# Mutations of a minibinder against an AraC-type arabinose-binding/dimerisation domain

The target was an AraC-type arabinose-binding/dimerisation domain-containing protein from an Acidobacteriota bacterium.

Target sequence: MRYYHWDELESVALSGDSLRKFVAGEQVSIVRTETSKGTCMPDRCFPHEAFIVVLEGAWRVRVNGHDVVVGSNQLLHLPPYARHDVESLERTLALEILPEPNASSVALSEVEPIMEDENYLWGV

Starting binder sequence: SSLQADMLIYTLMKVYKKMKKKIKGLTKEQFLSFVDRISDKFSVFGLTKKQIMKYAKKVADKLN

Predicted complex (target, then binder):
Amino acid sequence: MRYYHWDELESVALSGDSLRKFVAGEQVSIVRTETSKGTCMPDRCFPHEAFIVVLEGAWRVRVNGHDVVVGSNQLLHLPPYARHDVESLERTLALEILPEPNASSVALSEVEPIMEDENYLWGV
Amino acid sequence: SSLQADMLIYTLMKVYKKMKKKIKGLTKEQFLSFVDRISDKFSVFGLTKKQIMKYAKKVADKLN
Repeated sequence: MRYYHWDELESVALSGDSLRKFVAGEQVSIVRTETSKGTCMPDRCFPHEAFIVVLEGAWRVRVNGHDVVVGSNQLLHLPPYARHDVESLERTLALEILPEPNASSVALSEVEPIMEDENYLWGV
Repeated sequence: SSLQADMLIYTLMKVYKKMKKKIKGLTKEQFLSFVDRISDKFSVFGLTKKQIMKYAKKVADKLN
């Protein structure tokens, strides 16, 4: 069991279009995403389902040519491979809920043995 | 997508910090060489090797 406070978590912004904070469970991750008014996040398509939960503001989500506005206290489910675009209609604070990627593909145990092989790390 | 990129960046930051604890005097070049050699392990994020190396460089620049 672990307790979290969003304000104590490090923000990731190197992609440039939003500020994100991550909480990774064993099977599920929660991403807190903040976007400024007018931010566009086009061509999103995930190999997994996702939920979008808007806490403040609103995102316009376009799926198959249809717009859905997800505002405060509303949520949207996206099935796997649902292609969508997102536009931030206002300053928006949202949770994106999805499977934990490290649970299935990049385990630290798989990386740790490689990191401890000094010849591998210094490869010519 | 920016979400997939930020998830990769978050993962790479965790790897960098762990390597820094285990390898005294870790350089950016050593981190980038390691990511390059294991880049197939990051394919789950749906990004190309070119994109993976681009974001690894950004992580190294931020955390160095």

All structures and effects were computed, not measured, with each mutant judged by comparing predicted interfaces.

1. M7D+Y10F+K22L+Q30N altered helices 1 and 2 of the starting binder, which had no reliable pose and thus no assignable contacts. The mutant was computed to be unfavorable. It also lacked a reliable pose, leaving the decline unexplained.

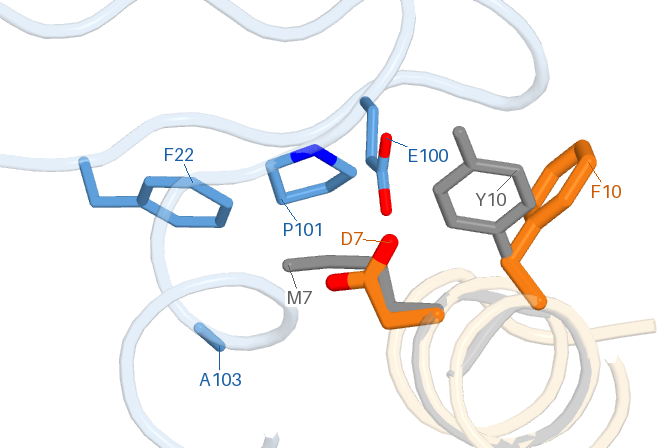
M7D and Y10F near target F22, P101 and A103, with the old binder overlaid on the new pose; old side chains are gray, new ones orange and target residues blue. Only one of the repeated predictions is pictured each time, with dashes for its possible hydrogen bonds; the text counts only contacts that most of the models share.

2. F42M+K62P changed helices 2 and 3 of the starting binder, where neither old residue had a known partner. The computed effect was neutral, and the placement remained uncertain.

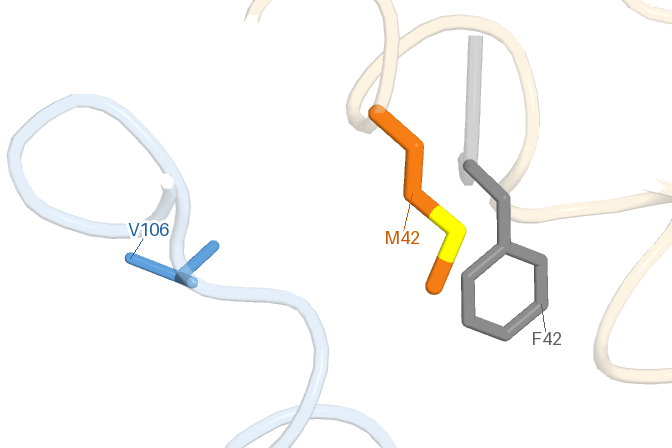
F42M beside target V106.

3. F42Y added a hydroxyl to the same unplaced helix 2 ring. This too was computed to be neutral. Without a settled pose, it revealed little about the position.

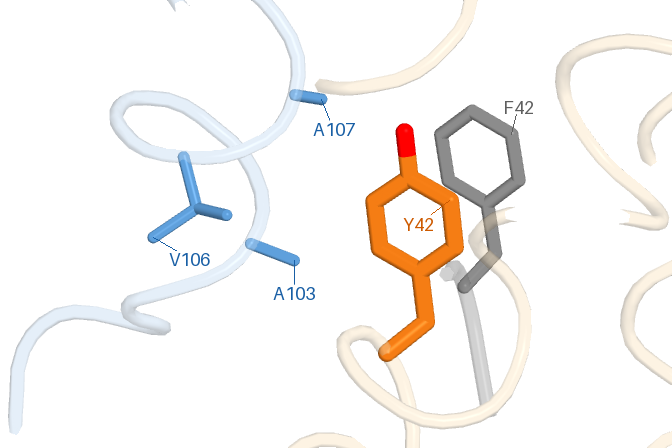
F42Y with target A103, V106 and A107.

4. D6Q+K22R+F34M+R37Q replaced two residues each in helices 1 and 2, none with established contacts. The combination was computed to be unfavorable, and no dependable pose emerged to show why.

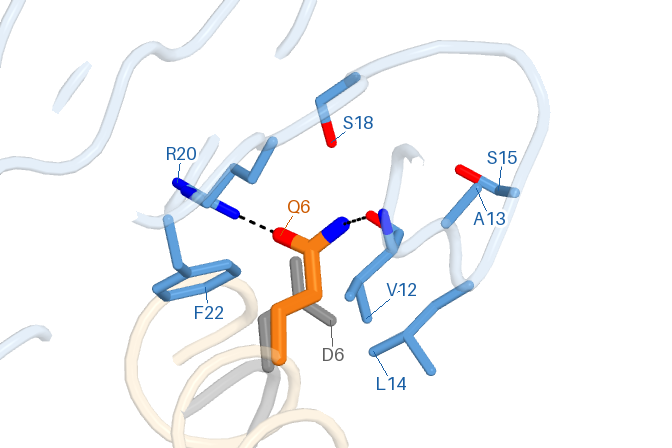
D6Q near target V12, S15 and R20.

5. I9L+Y10H+K14M+K58R changed three residues in helix 1 and one in helix 3, again without known partners. No appreciable change was computed. The binder stayed unplaced, and the starting sequence remained the running best.

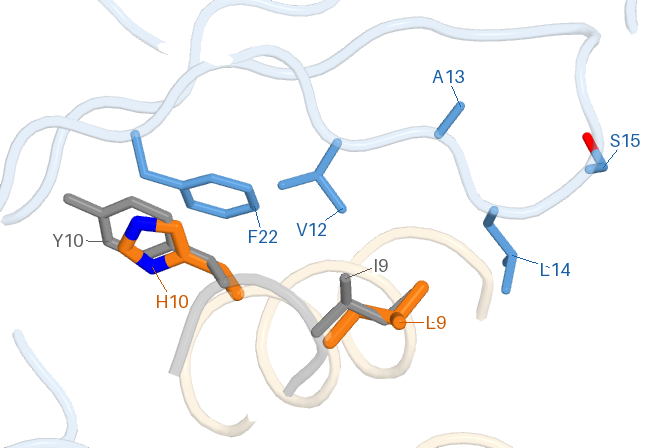
I9L and Y10H near target V12, L14 and F22.

6. I9V+K17R altered two helix 1 residues whose contacts were likewise undefined. The pair was computed to be favorable and became the running best. A credible pose appeared, with binder V9 against target V12 and L14, and binder R17 in a salt bridge with target E10. A compact hydrophobic contact and a charge pair may have anchored the helix along this loop, though their contributions were not separated.

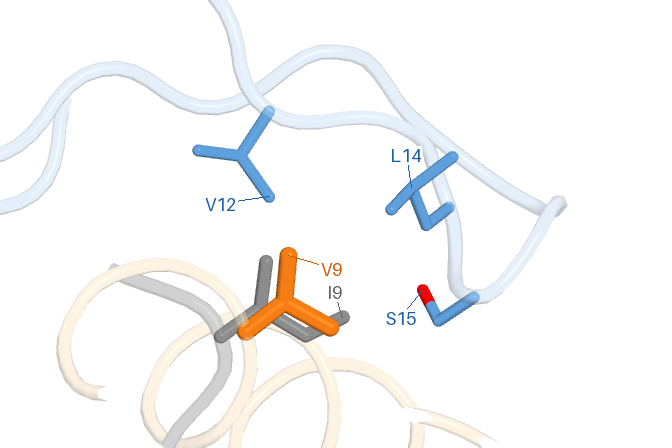
I9V with target V12, L14 and S15.

7. K41I replaced a helix 2 lysine that lay against target E110 and formed a salt bridge with it. Computed to be favorable, the mutation was carried forward. Isoleucine contacted target A107, E110 and V111, while binder T11, F34 and I38 gained contacts with target L108, M115 and V111, respectively. Binder M7 left target P101. Covering the nonpolar face of this target helix was probably worth more than an exposed charge pair.

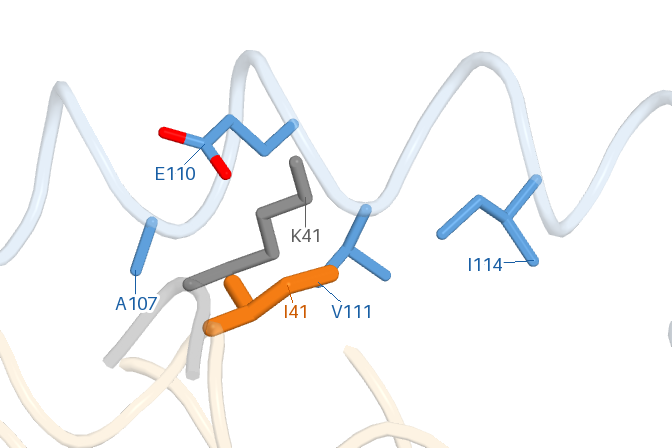
K41I with target A107, E110, V111 and I114.

8. L3R replaced a helix 1 leucine resting on target R20, V31 and F46. The mutation was computed to be strongly unfavorable, and the pose became unreliable. Arginine presumably brought charge into a partly hydrophobic site, next to the like charge of target R20.

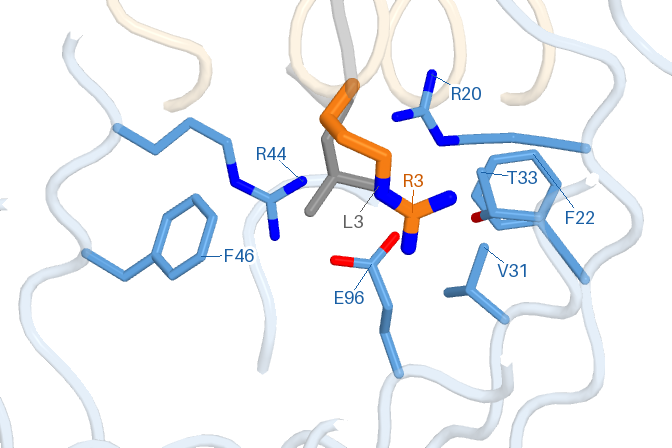
L3R overlaid on the earlier pose, near target R20, V31 and F46.

9. S2D changed a serine at the start of helix 1 that hydrogen-bonded to target R20. It was computed to be neutral and was not retained. Aspartate formed salt bridges with target R20 and R44 and touched M41. However, binder T11 lost target S104 and L108, and binder V15 lost target V111, which may have offset the gains.

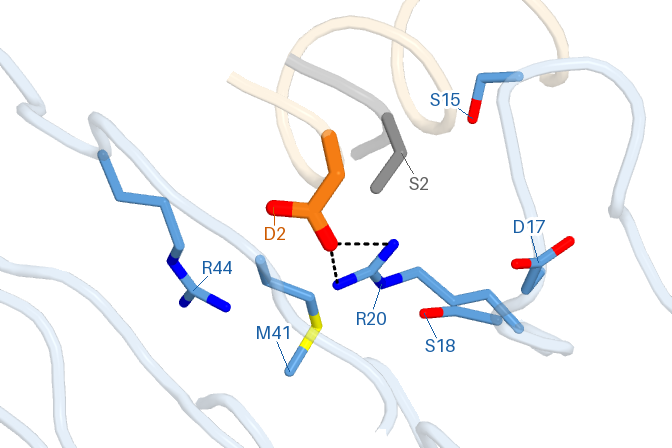
S2D with target R20, M41 and R44.

10. D6S+F42I changed binder D6, which touched target V12, hydrogen-bonded to S15 and paired with R20, and binder F42, which lay on target A107 and V111. The computed effect was strongly unfavorable. Serine touched only target F22, and isoleucine had no consistent partner. Losing the salt bridge, the aromatic cover or both could have been responsible.

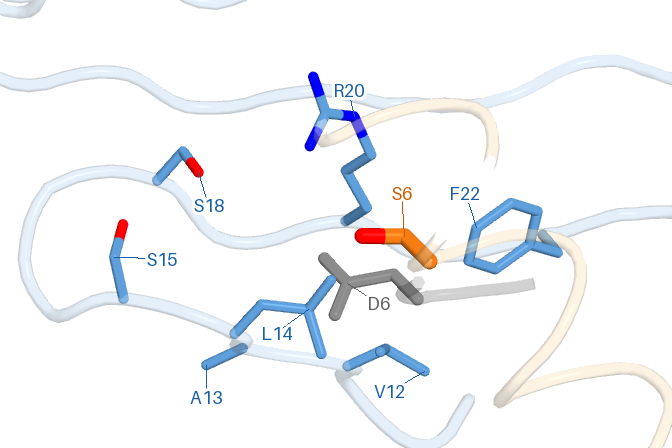
D6S near target V12, S15, R20 and F22.

11. V44M lengthened a helix 2 side chain that touched target A103. This was computed to be unfavorable. Methionine contacted target V106 and A107 instead, suggesting that a longer residue fitted less well over the small alanine.

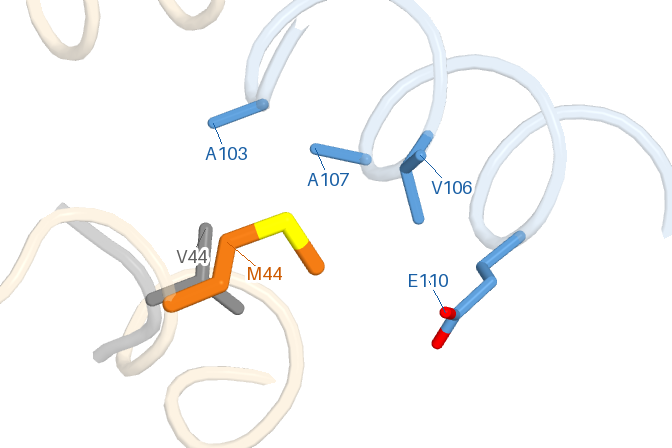
V44M with target A103, V106 and A107.

12. S2D+K14I+I38V+K58Y spanned all three helices. Binder S2 had hydrogen-bonded to target R20, K14 had touched target L108, I38 had met target V111, I114 and Y120, and K58 had grazed target L14. The mutant was computed to be strongly favorable and became the running best. Binder D2 paired with target R20 and R44, I14 kept target L108, and V38 kept target I114 and Y120. Binder Y58, joined by Y55, settled on target L14. Since S2D alone had been neutral, the gain probably required some of the other mutations, perhaps through better nonpolar cover of the two target leucines.

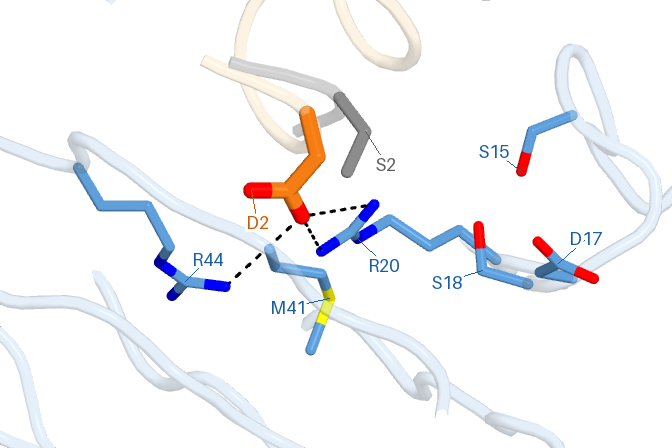
S2D among target S18, R20, M41 and R44.

13. D2W+D6Q replaced two helix 1 aspartates that both paired with target R20, with binder D2 also pairing with target R44. The mutant was computed to be highly unfavorable and had no trustworthy pose. Removing both negative charges from this basic patch was a likely cause, although tryptophan's bulk may have contributed.

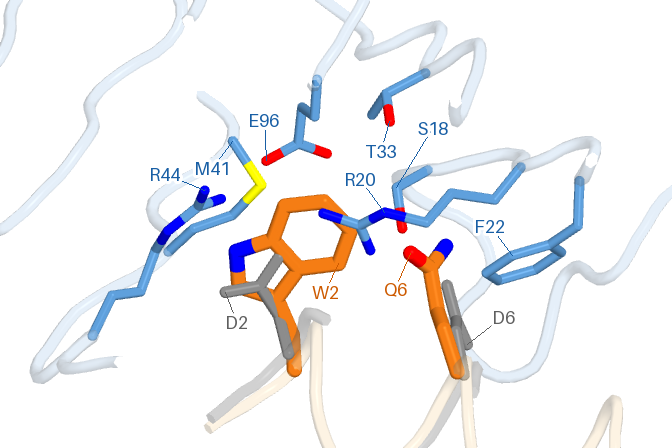
D2W and D6Q overlaid on the earlier pose, near target R20, M41 and R44.

14. A5L+I41L changed binder A5, which only brushed target L14, and binder I41, which lay on target A107, E110 and V111. A strongly unfavorable effect was computed, and the placement became uncertain. Crowding at position 5 or altered branching at position 41 might explain it, but neither mutation was tested alone.

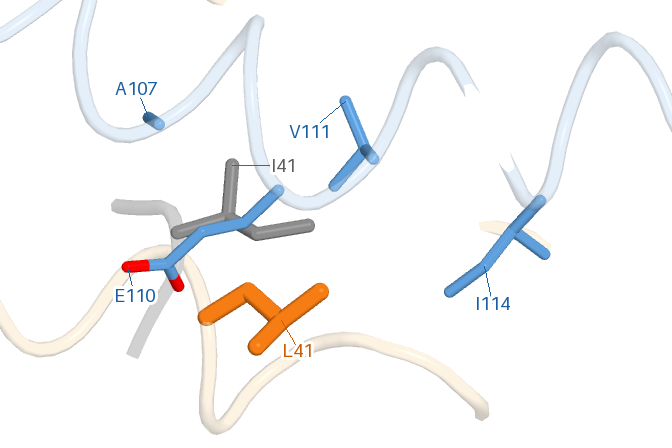
I41L with target A107, E110, V111 and I114.

15. D2E+D6Y+I14T+R37S altered the two aspartates facing target R20, the isoleucine on target L108, and a helix 2 arginine that lay on target Y120 and hydrogen-bonded to its backbone. The set was computed to be unfavorable. In a different pose, binder E2 still paired with target R20, and binder Y6 spread across target F22, V31, F46 and L98 and hydrogen-bonded to E96. Binder T14 moved to target P101 and S104, while binder S37 had no steady partner. The tyrosine's broad contacts apparently did not compensate for the lost anchors.

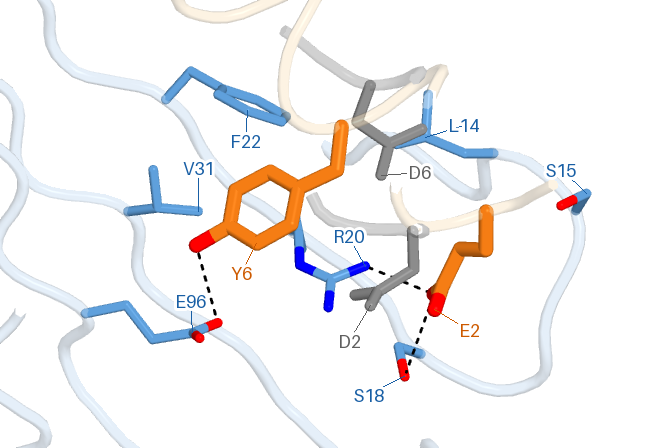
D2E and D6Y with target S18, R20, F22 and E96.

16. S1T+V15M+I41V+F45L changed the binder's first residue, which touched target R44, and three hydrophobic residues that together covered target A103, S104, A107, E110 and V111. This mutant was computed to be strongly unfavorable. No reliable pose remained, so a poorer fit along the target helix was only a plausible explanation.

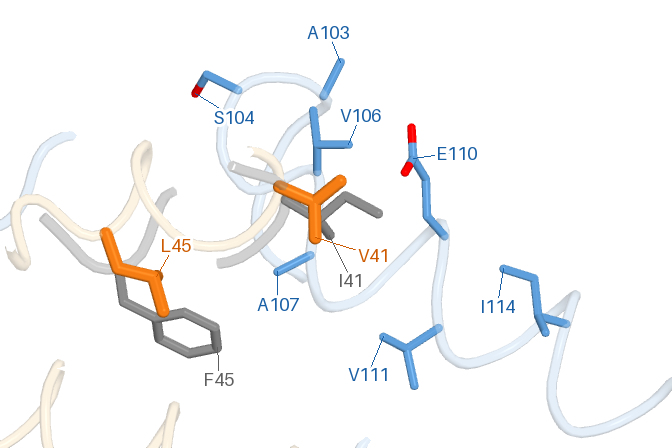
I41V and F45L near target A103, S104, A107 and V111.

17. V44F put an aromatic ring in place of the valine on target A103. The computed outcome was highly unfavorable. Phenylalanine touched target P101 and A103, but the pose shifted and binder T11 lost target S104 and L108. Together with V44M, this suggested that the site tolerated added bulk poorly.

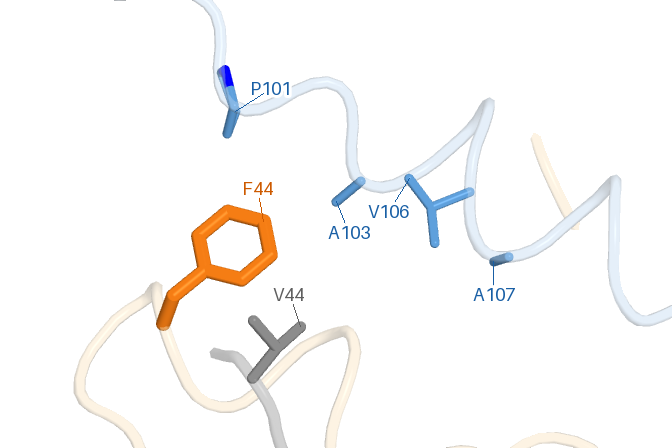
V44F with target P101, A103 and A107.

18. Y10I+F34M+R37Q+V38A changed binder Y10, which lay on target V12 and F22, and three helix 2 residues that together covered target V111, I114, M115, Y120 and L121. The combination was computed to be strongly unfavorable. The pose shifted, taking binder I10 to target F22, S29, V31 and P101. Binder Q37 held target Y120, but binder M34 kept only target V111, which binder A38 hardly reached. The diminished hydrophobic cluster was a likely contributor.

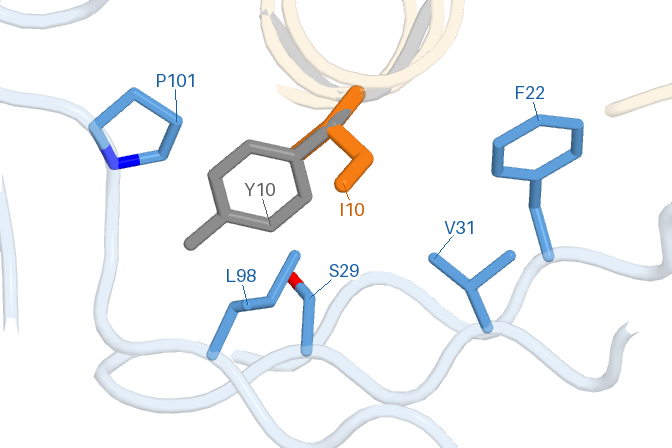
Y10I near target F22, S29, V31 and P101, with the old binder overlaid on the new pose.

The best design overall was mutant 12, which carried S2D+I9V+K14I+K17R+I38V+K41I+K58Y. It was computed to be far more favorable than the start and had a confidently predicted interface.

Final binder sequence: SDLQADMLVYTLMIVYRKMKKKIKGLTKEQFLSFVDRVSDIFSVFGLTKKQIMKYAKYVADKLN

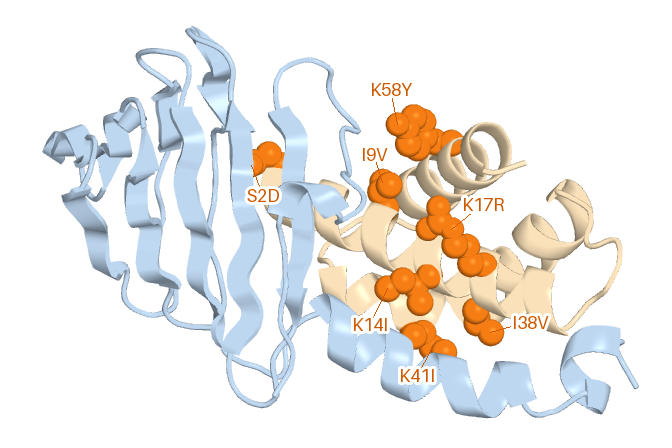
The final complex, with the target pale blue, the binder pale orange and side chains that differ from the start as orange spheres.

The predictions favored nonpolar cover of the target's helical surface from A103 to L121. Binder I14, V15, F34, V38, I41, F42 and F45 supplied much of it, with a compact valine preferred at position 44. Isoleucine outperformed lysine at binder position 41 even at the cost of a salt bridge.

Elsewhere, the favored design placed hydrophobic L3 on target V31 and F46, and V9, Y10, Y55 and Y58 around target V12 and L14. Acidic binder residues 2 and 6 met the basic patch of target R20 and R44, while basic R17, K18 and K22 met target E10, E112 and E116. Many of these preferences rested on combined mutations or on modelled contacts alone.

The predictions most clearly disfavored arginine at binder position 3 and bulk at position 44. Less directly, they argued against removing the acids facing target R20 or trimming the hydrophobic face of helix 2.